Mutations in a nanobody directed at a Janthinobacterium plastocyanin-like domain-containing protein

Target sequence: MALAIAQRKIADKPLTVRIKQHDTITLDWTTDEIVNIHLHGYDQLLTVKPGETNAMRINAAVQGRFPVSAHGYGAQAEGKGKQHKHHRETPLMYLEVLPR

Starting nanobody sequence: EVQLVESGGGLVEAGGSLRLSCVASGLTYRLQYYAWFRQVPGQEREFVSHINGIGGSTYYADSVKGRFTISRDNAKNAMYLQMNELKPDDTAVYYCAADEDVLVNPDLKEYIEFWGQGTQVTVSS

Computed backbone of the complex, before any changes:
Amino acid sequence: MALAIAQRKIADKPLTVRIKQHDTITLDWTTDEIVNIHLHGYDQLLTVKPGETNAMRINAAVQGRFPVSAHGYGAQAEGKGKQHKHHRETPLMYLEVLPR
Amino acid sequence: EVQLVESGGGLVEAGGSLRLSCVASGLTYRLQYYAWFRQVPGQEREFVSHINGIGGSTYYADSVKGRFTISRDNAKNAMYLQMNELKPDDTAVYYCAADEDVLVNPDLKEYIEFWGQGTQVTVSS
């Protein structure tokens, strides 16, 4: 599933993607500026760079609704200008894992 | 309150074409999932096709693949089903379905929030 981050969002509001428990999904990320993303609950961390496609593969063993947050953009994502550790999670989307 | 209104159904000879439309109203933002289902009396609703809002990815039931094309118009909150090479087995009531969330596969139909009233398609031999 292709997900493009542009102007720090992927849709007009945070997108929810629904799958069933024990499904496997691959999220293929692209971006217009470097960004660090975190899928909560499955603890998937990924740096996405312009001009690259970076894959996040999930085996959805646990039910729930899990945000994918941006931890930093541009210089913040590269480790430059880090003023606040673990600060400012901006949800890009939610992965919702539904019962079988 | 969201409402889905189907149009474009009717009677057509086998081998003919129809174009179904579904227009959503009552929203301030785009829906992320549109689907067509169909139902023959006495049977469960059968998945036909869907289109997701992000990337415009499409999925088709094997019985319609290559003959039907789903599309959407984000500006109009509308979805379309172009049905070509129609067969008598395509006769059914066709339902528009939609959701605010991206539903990855057809076995999520119980989670679809919005449904239209249906439009009859009849294919004569």

The site on this plastocyanin-like protein comprises strand residues Met1, Leu15 to Lys20, Asp23, Ile25 and Leu98, and loop residues Ile10, Lys13 and Arg100. The nanobody meets it mainly through CDR3, where Val102 and Val104 form backbone hydrogen bonds with the target strand carrying Thr16 and Arg18. Numbering is sequential along each chain and follows no antibody scheme.

All structures and effects on binding are computational judgements from a predicted interface, not measurements. Each design is made from, and compared with, the best so far, called the parent.

Design 1 changes glutamate 100 to leucine, leucine 103 to asparagine and tyrosine 111 to serine, all in CDR3. Interaction with the target is predicted to be strongly disfavoured, and no reliable pose emerges. In the parent, Glu100 forms a salt bridge with target Lys13, Leu103 grazes target Arg18 and Tyr111 rests on target Leu98. Losing the charge or the ring could be responsible.

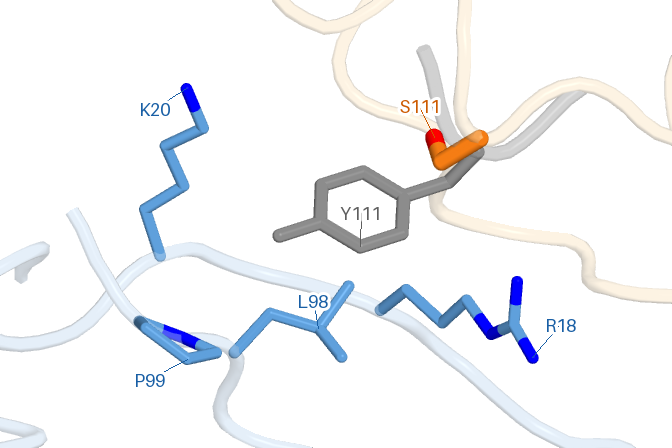
Tyrosine 111 to serine, overlaid on the parent's pose near target Arg18, Lys20 and Leu98, with the old side chain gray, the new orange and target residues blue. These views use one predicted model apiece and draw its polar contacts as dashes; only those that persist from model to model count as bonds in the text.

Design 2 changes aspartate 101 to glutamate and leucine 103 to arginine. Against the parent, predicted binding is far weaker, and the placement is uncertain. Asp101 had paired with target Arg18. Glutamate keeps the charge but extends it, while Arg103 would bring a positive charge near that same target arginine.

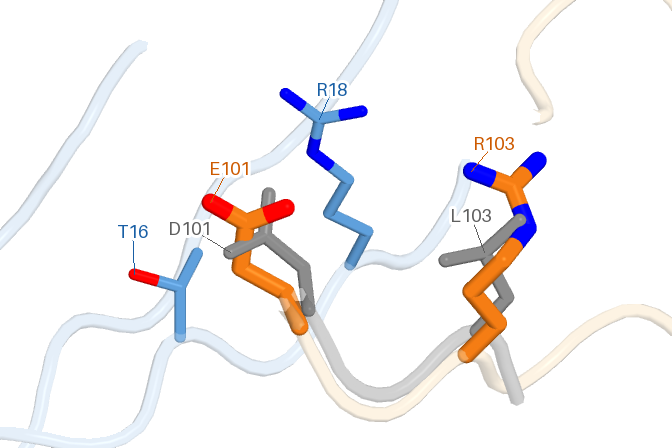
Aspartate 101 to glutamate and leucine 103 to arginine, overlaid on the parent's pose beside target Thr16 and Arg18.

Where design 3 changes leucine 108 to tyrosine and tyrosine 111 to phenylalanine, modelled affinity slips, with no dependable pose. Leu108 had lain against target Arg18 and Lys20, where a rigid ring may fit less well. The missing hydroxyl at binder position 111 could also contribute.

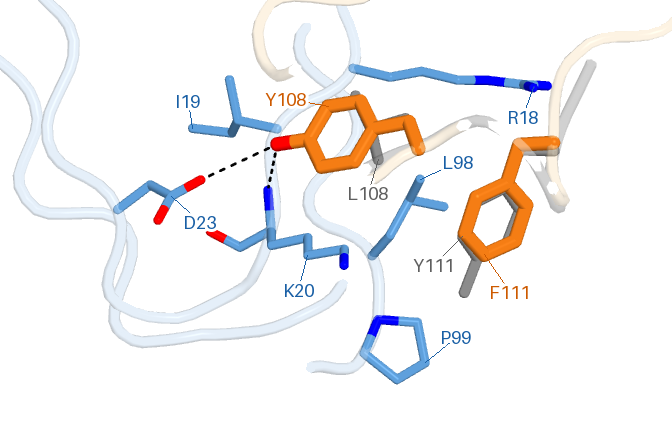
Leucine 108 to tyrosine and tyrosine 111 to phenylalanine, with target Arg18, Lys20 and Leu98.

Design 4 changes both aspartate 101 and valine 102 to tyrosine, which seems in the prediction to hurt binding badly. The complex is not convincingly modelled. Val102 had nestled against target Met1, Leu15 and Val17 while its backbone paired with the strand, so a large ring there might push the backbones apart.

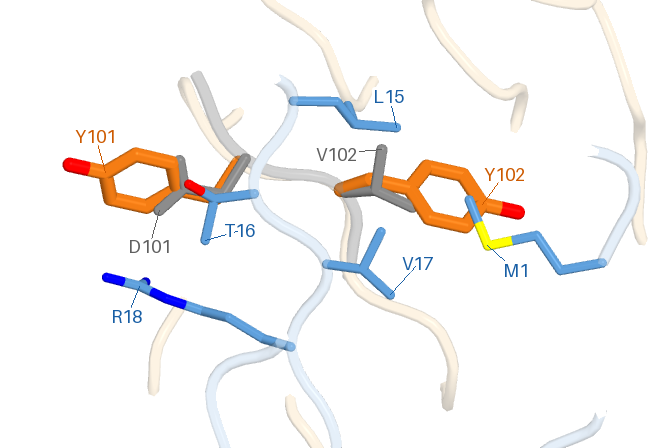
Aspartate 101 and valine 102 to tyrosine, with target Met1 and Leu15 to Arg18.

Design 5 changes tyrosine 29, in CDR1, and aspartate 107, in CDR3, to tryptophan. Interaction is predicted to be heavily disfavoured, and the pose is unresolved. Tyr29 had touched target Lys13, while Asp107 lay against target Lys20 and paired with target Arg100. Either tryptophan may be too bulky.

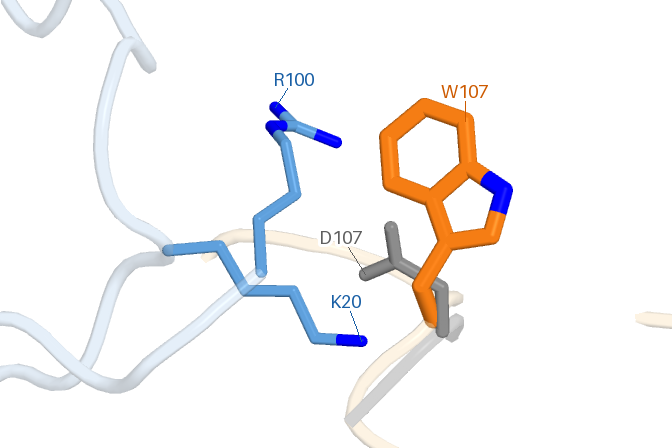
Aspartate 107 to tryptophan, with target Lys20 and Arg100.

Design 6 changes leucine 103 to tyrosine and aspartate 107 to serine. Predicted binding is about equivalent to the parent's, and the parent stays. Tyr103 lies against target Arg18 and hydrogen bonds to it. Ser107 hydrogen bonds to target Lys20 but gives up the salt bridge to target Arg100, so gains and losses may cancel.

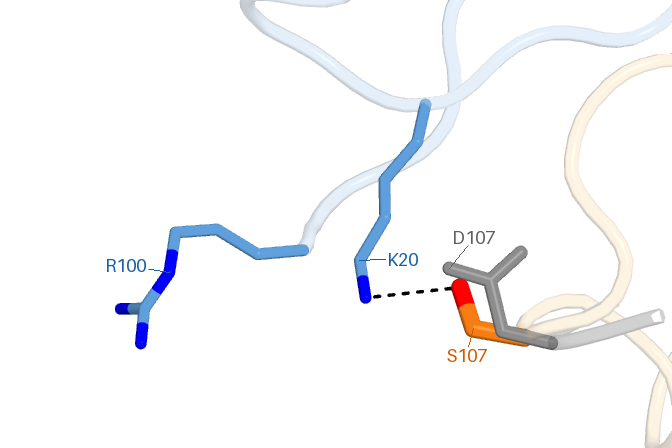
Aspartate 107 to serine, with target Lys20 and Arg100.

Where design 7 changes leucine 103 to tyrosine and asparagine 105 to aspartate, computed affinity climbs, and this becomes the parent. Tyr103 again engages target Arg18, its ring well suited to lying along an arginine. Asn105 had only brushed target Asp23, whereas Asp105 contacts both that residue and target Lys20, whose positive charge may offset the repulsion between the acids. Binder Leu108 also reaches target Leu98, though Asp107 loses a hydrogen bond. Neither mutation is tested alone.

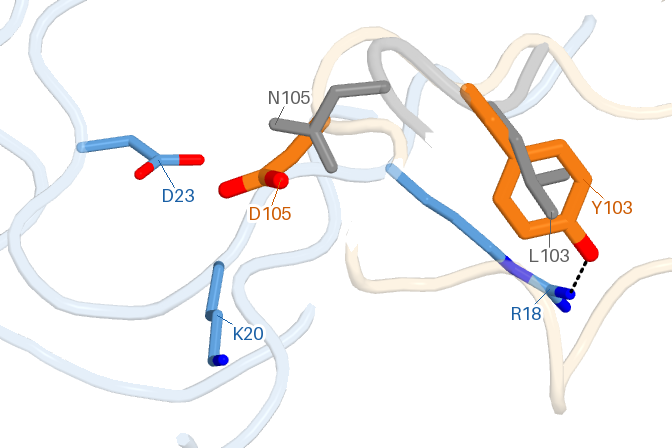
Leucine 103 to tyrosine and asparagine 105 to aspartate, with target Arg18, Lys20 and Asp23.

Design 8 changes asparagine 52, in CDR2, to serine, aspartate 101 to serine and tyrosine 103 to aspartate. These appear very damaging to predicted binding, leaving no trustworthy pose. Asn52 had scarcely met target Met1, but Asp101 and Tyr103 both covered target Arg18. An acid at position 103 may be a poor substitute for that packing.

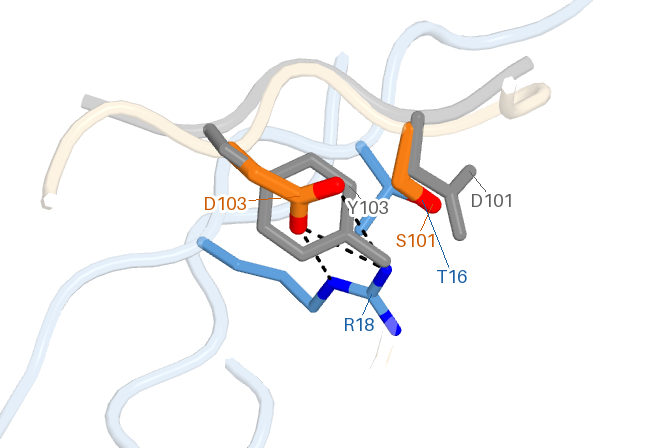
Aspartate 101 to serine and tyrosine 103 to aspartate, with target Thr16 and Arg18.

Design 9 changes tyrosine 29 to isoleucine and aspartate 107 to leucine. The modelled interaction is disfavoured. Binder position 29 has no consistent target contact before or after. Leu107 still touches target Lys20 but cannot form the salt bridge Asp107 makes with it here, suggesting that these charged surroundings suit a polar side chain.

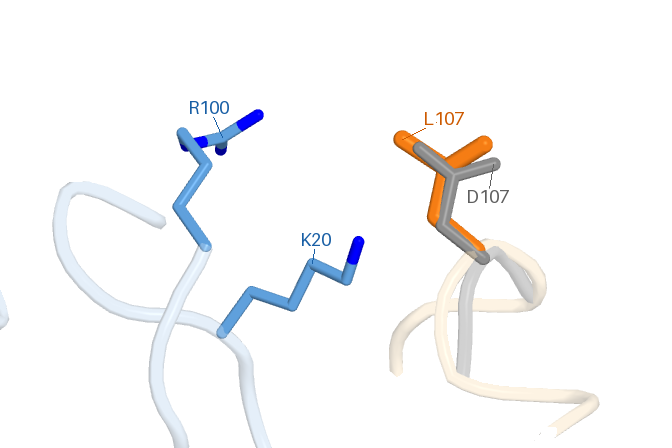
Aspartate 107 to leucine, with target Lys20 and Arg100.

Design 10 changes tyrosine 29 to valine and tyrosine 103 to serine. Relative to the parent, it is predicted to be weaker. Val29 makes no lasting contact. Ser103 keeps a hydrogen bond to target Arg18 but loses the packing, as does binder Asp101. A new salt bridge from binder Asp99 to that arginine does not appear to compensate, hinting that covering it matters.

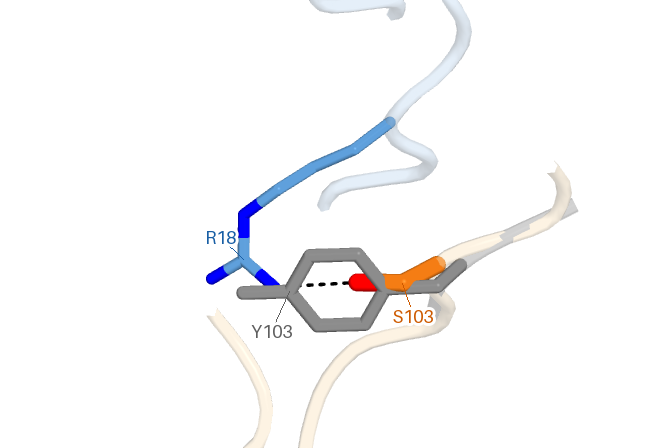
Tyrosine 103 to serine, with target Arg18.

Where design 11 changes tyrosine 29 to histidine and leucine 108 to tryptophan, expected affinity falls. His29 has no stable contact. Trp108 touches target Arg18, Ile19, Lys20 and Leu98 just as leucine did, but binder Asp105 loses contact with target Lys20 and Asp23. The larger side chain may displace part of the loop.

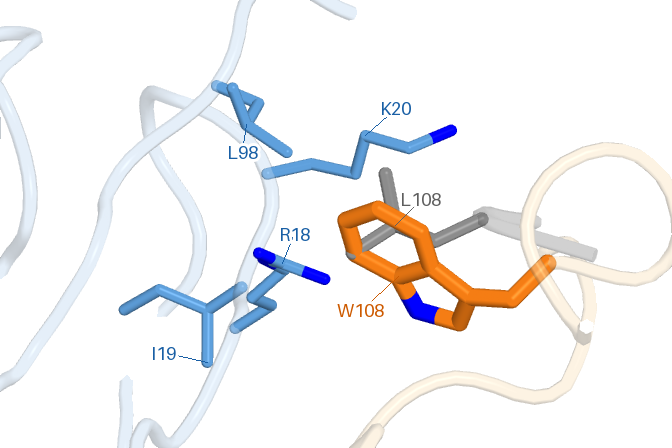
Leucine 108 to tryptophan, with target Arg18, Ile19, Lys20 and Leu98.

Design 12 changes asparagine 52 to leucine and glycine 53 to aspartate, both in CDR2. The pair seems to help predicted binding and is carried forward. Leu52 settles against target Met1, plausibly a better nonpolar partner than asparagine. Binder Gln32 replaces Ile54 against target Leu15. Asp53, like the glycine, has no persistent contact, so any contribution from it is unexplained.

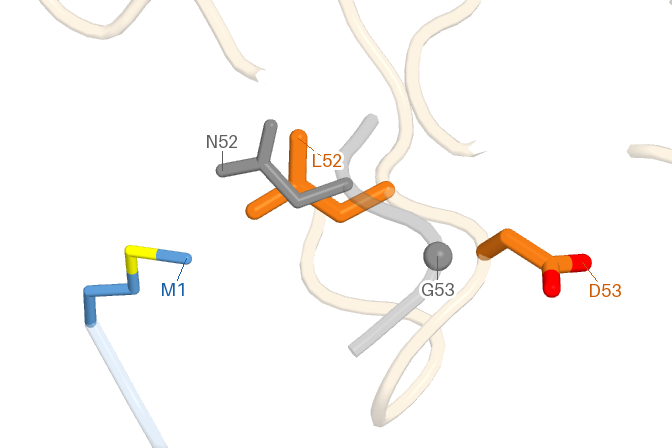
Asparagine 52 to leucine and glycine 53 to aspartate, with target Met1.

Design 13 changes valine 102 to tryptophan and tyrosine 111 to valine. Interaction is computed to be strongly disfavoured, without a credible pose. Tryptophan probably overfills the space by target Met1, Leu15 and Val17, and valine may be too short to reach target Leu98.

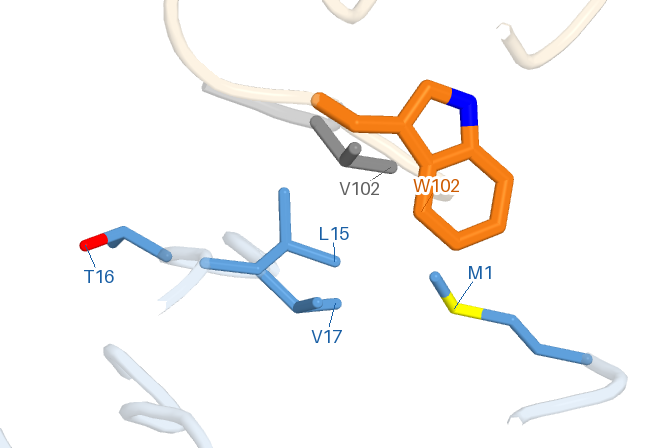
Valine 102 to tryptophan, overlaid on the parent's pose beside target Met1, Leu15, Thr16 and Val17.

Design 14 changes valine 102 to leucine and leucine 108 to aspartate. Predicted binding is much weaker than the parent's, and the nanobody cannot be placed with confidence. Leucine lacks valine's strand-favouring beta branch, while Asp108 would put a charge against nonpolar target Ile19 and Leu98. Either could explain the loss.

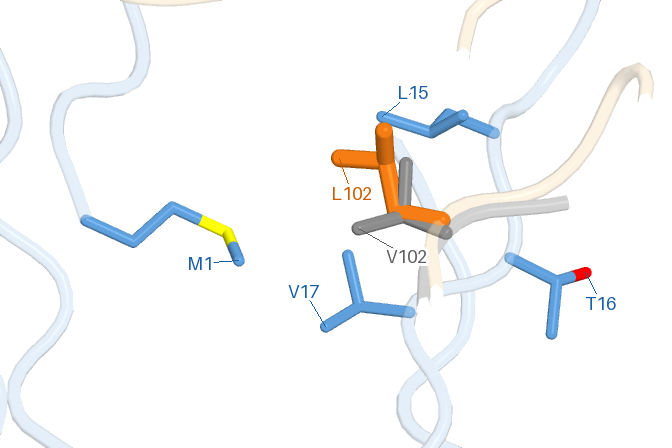
Valine 102 to leucine, with target Met1, Leu15, Thr16 and Val17.

Where design 15 changes aspartate 101 to leucine, valine 102 to isoleucine and aspartate 107 to arginine, modelled affinity rises, giving a new parent. Leu101 stays against target Thr16 and Arg18 without the salt bridge. Ile102, also beta-branched, keeps the backbone hydrogen bonds and touches target Met1 and Val17, while target Leu15 loses this contact but regains binder Ile54. Arg107 adds a salt bridge to target Asp23 despite the nearby positive charges of target Lys20 and Arg100. The credit cannot be divided.

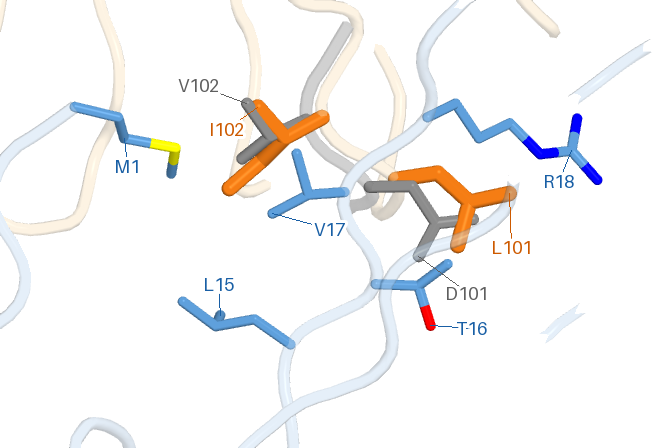
Aspartate 101 to leucine and valine 102 to isoleucine, with target Met1 and Leu15 to Arg18.

Design 16 changes arginine 30, in CDR1, to glycine, leucine 101 to aspartate and arginine 107 to aspartate. This looks harmful to predicted binding. Asp101 recovers the salt bridge to target Arg18, but Asp107 loses the one to target Asp23. Gly30 only skims target Lys13, and Arg30 had no regular contact, although glycine could loosen the loop.

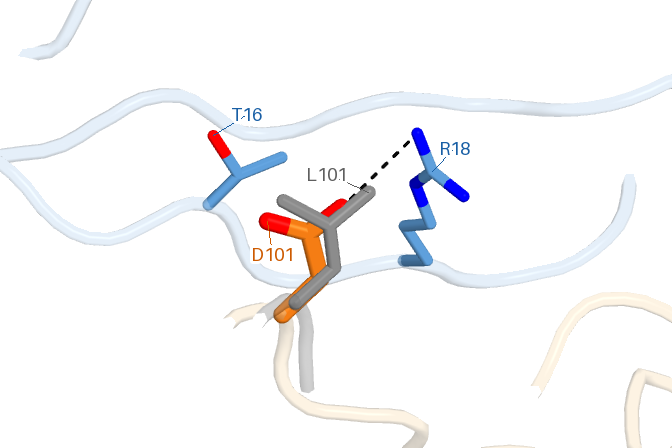
Leucine 101 to aspartate, with target Thr16 and Arg18.

Design 17 changes leucine 101 to aspartate, arginine 107 to aspartate and isoleucine 112, in CDR3, to alanine. Interaction is predicted to be sharply disfavoured. Binder Asp101, Asp107 and Asp105 form salt bridges with target Arg18, Lys20 and Arg100, respectively. However, binder Ile54, Ile102 and Val104 lose their packing against target Leu15, Val17 and Ile25. Ile112 had no sustained target contact but may support the loop's shape.

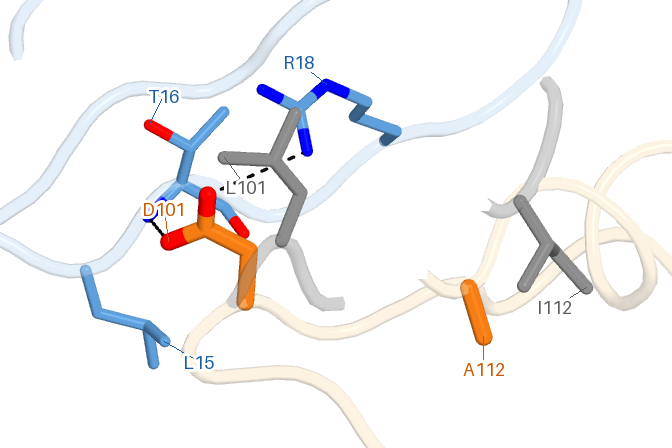
Leucine 101 to aspartate and isoleucine 112 to alanine, with target Leu15, Thr16 and Arg18.

The best overall is design 15, which also carries the mutations of designs 7 and 12. It is predicted to bind far better than the starting nanobody, with moderate confidence in its interface.

Final sequence: EVQLVESGGGLVEAGGSLRLSCVASGLTYRLQYYAWFRQVPGQEREFVSHILDIGGSTYYADSVKGRFTISRDNAKNAMYLQMNELKPDDTAVYYCAADELIYVDPRLKEYIEFWGQGTQVTVSS

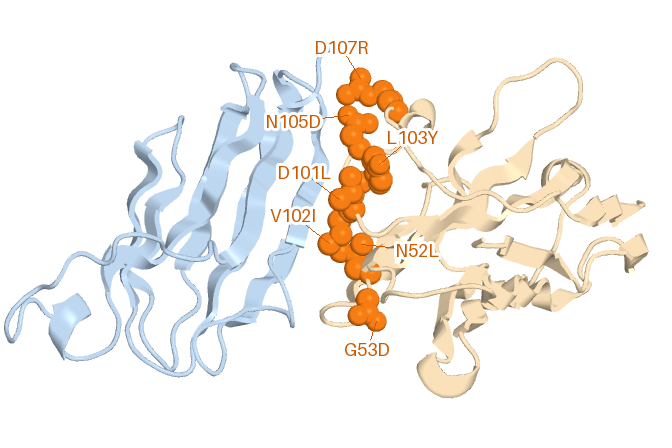
The final complex, with the target pale blue, the binder pale orange and side chains that differ from the start as orange spheres.

For this target, the predictions favour a CDR3 that pairs its backbone with target Thr16 and Arg18 through compact, beta-branched residues, Ile102 and Val104. They favour covering target Arg18 with binder Leu101, Tyr103 and Leu108, and meeting target Met1 with Leu52, Leu15 with Gln32 and Ile54, and Leu98 with Leu108 and Tyr111. The preferred charges are binder Glu100 by target Lys13, Asp105 by target Lys20 and Arg107 by target Asp23.

Although the mutations always come in groups, the predictions argue against aromatic residues or leucine at binder position 102, rings or an acid at 108, bulky nonpolar residues at 107, and trimming Tyr103, Tyr111 or Ile112. Extra salt bridges do not appear to repay the loss of nonpolar packing along the target strand.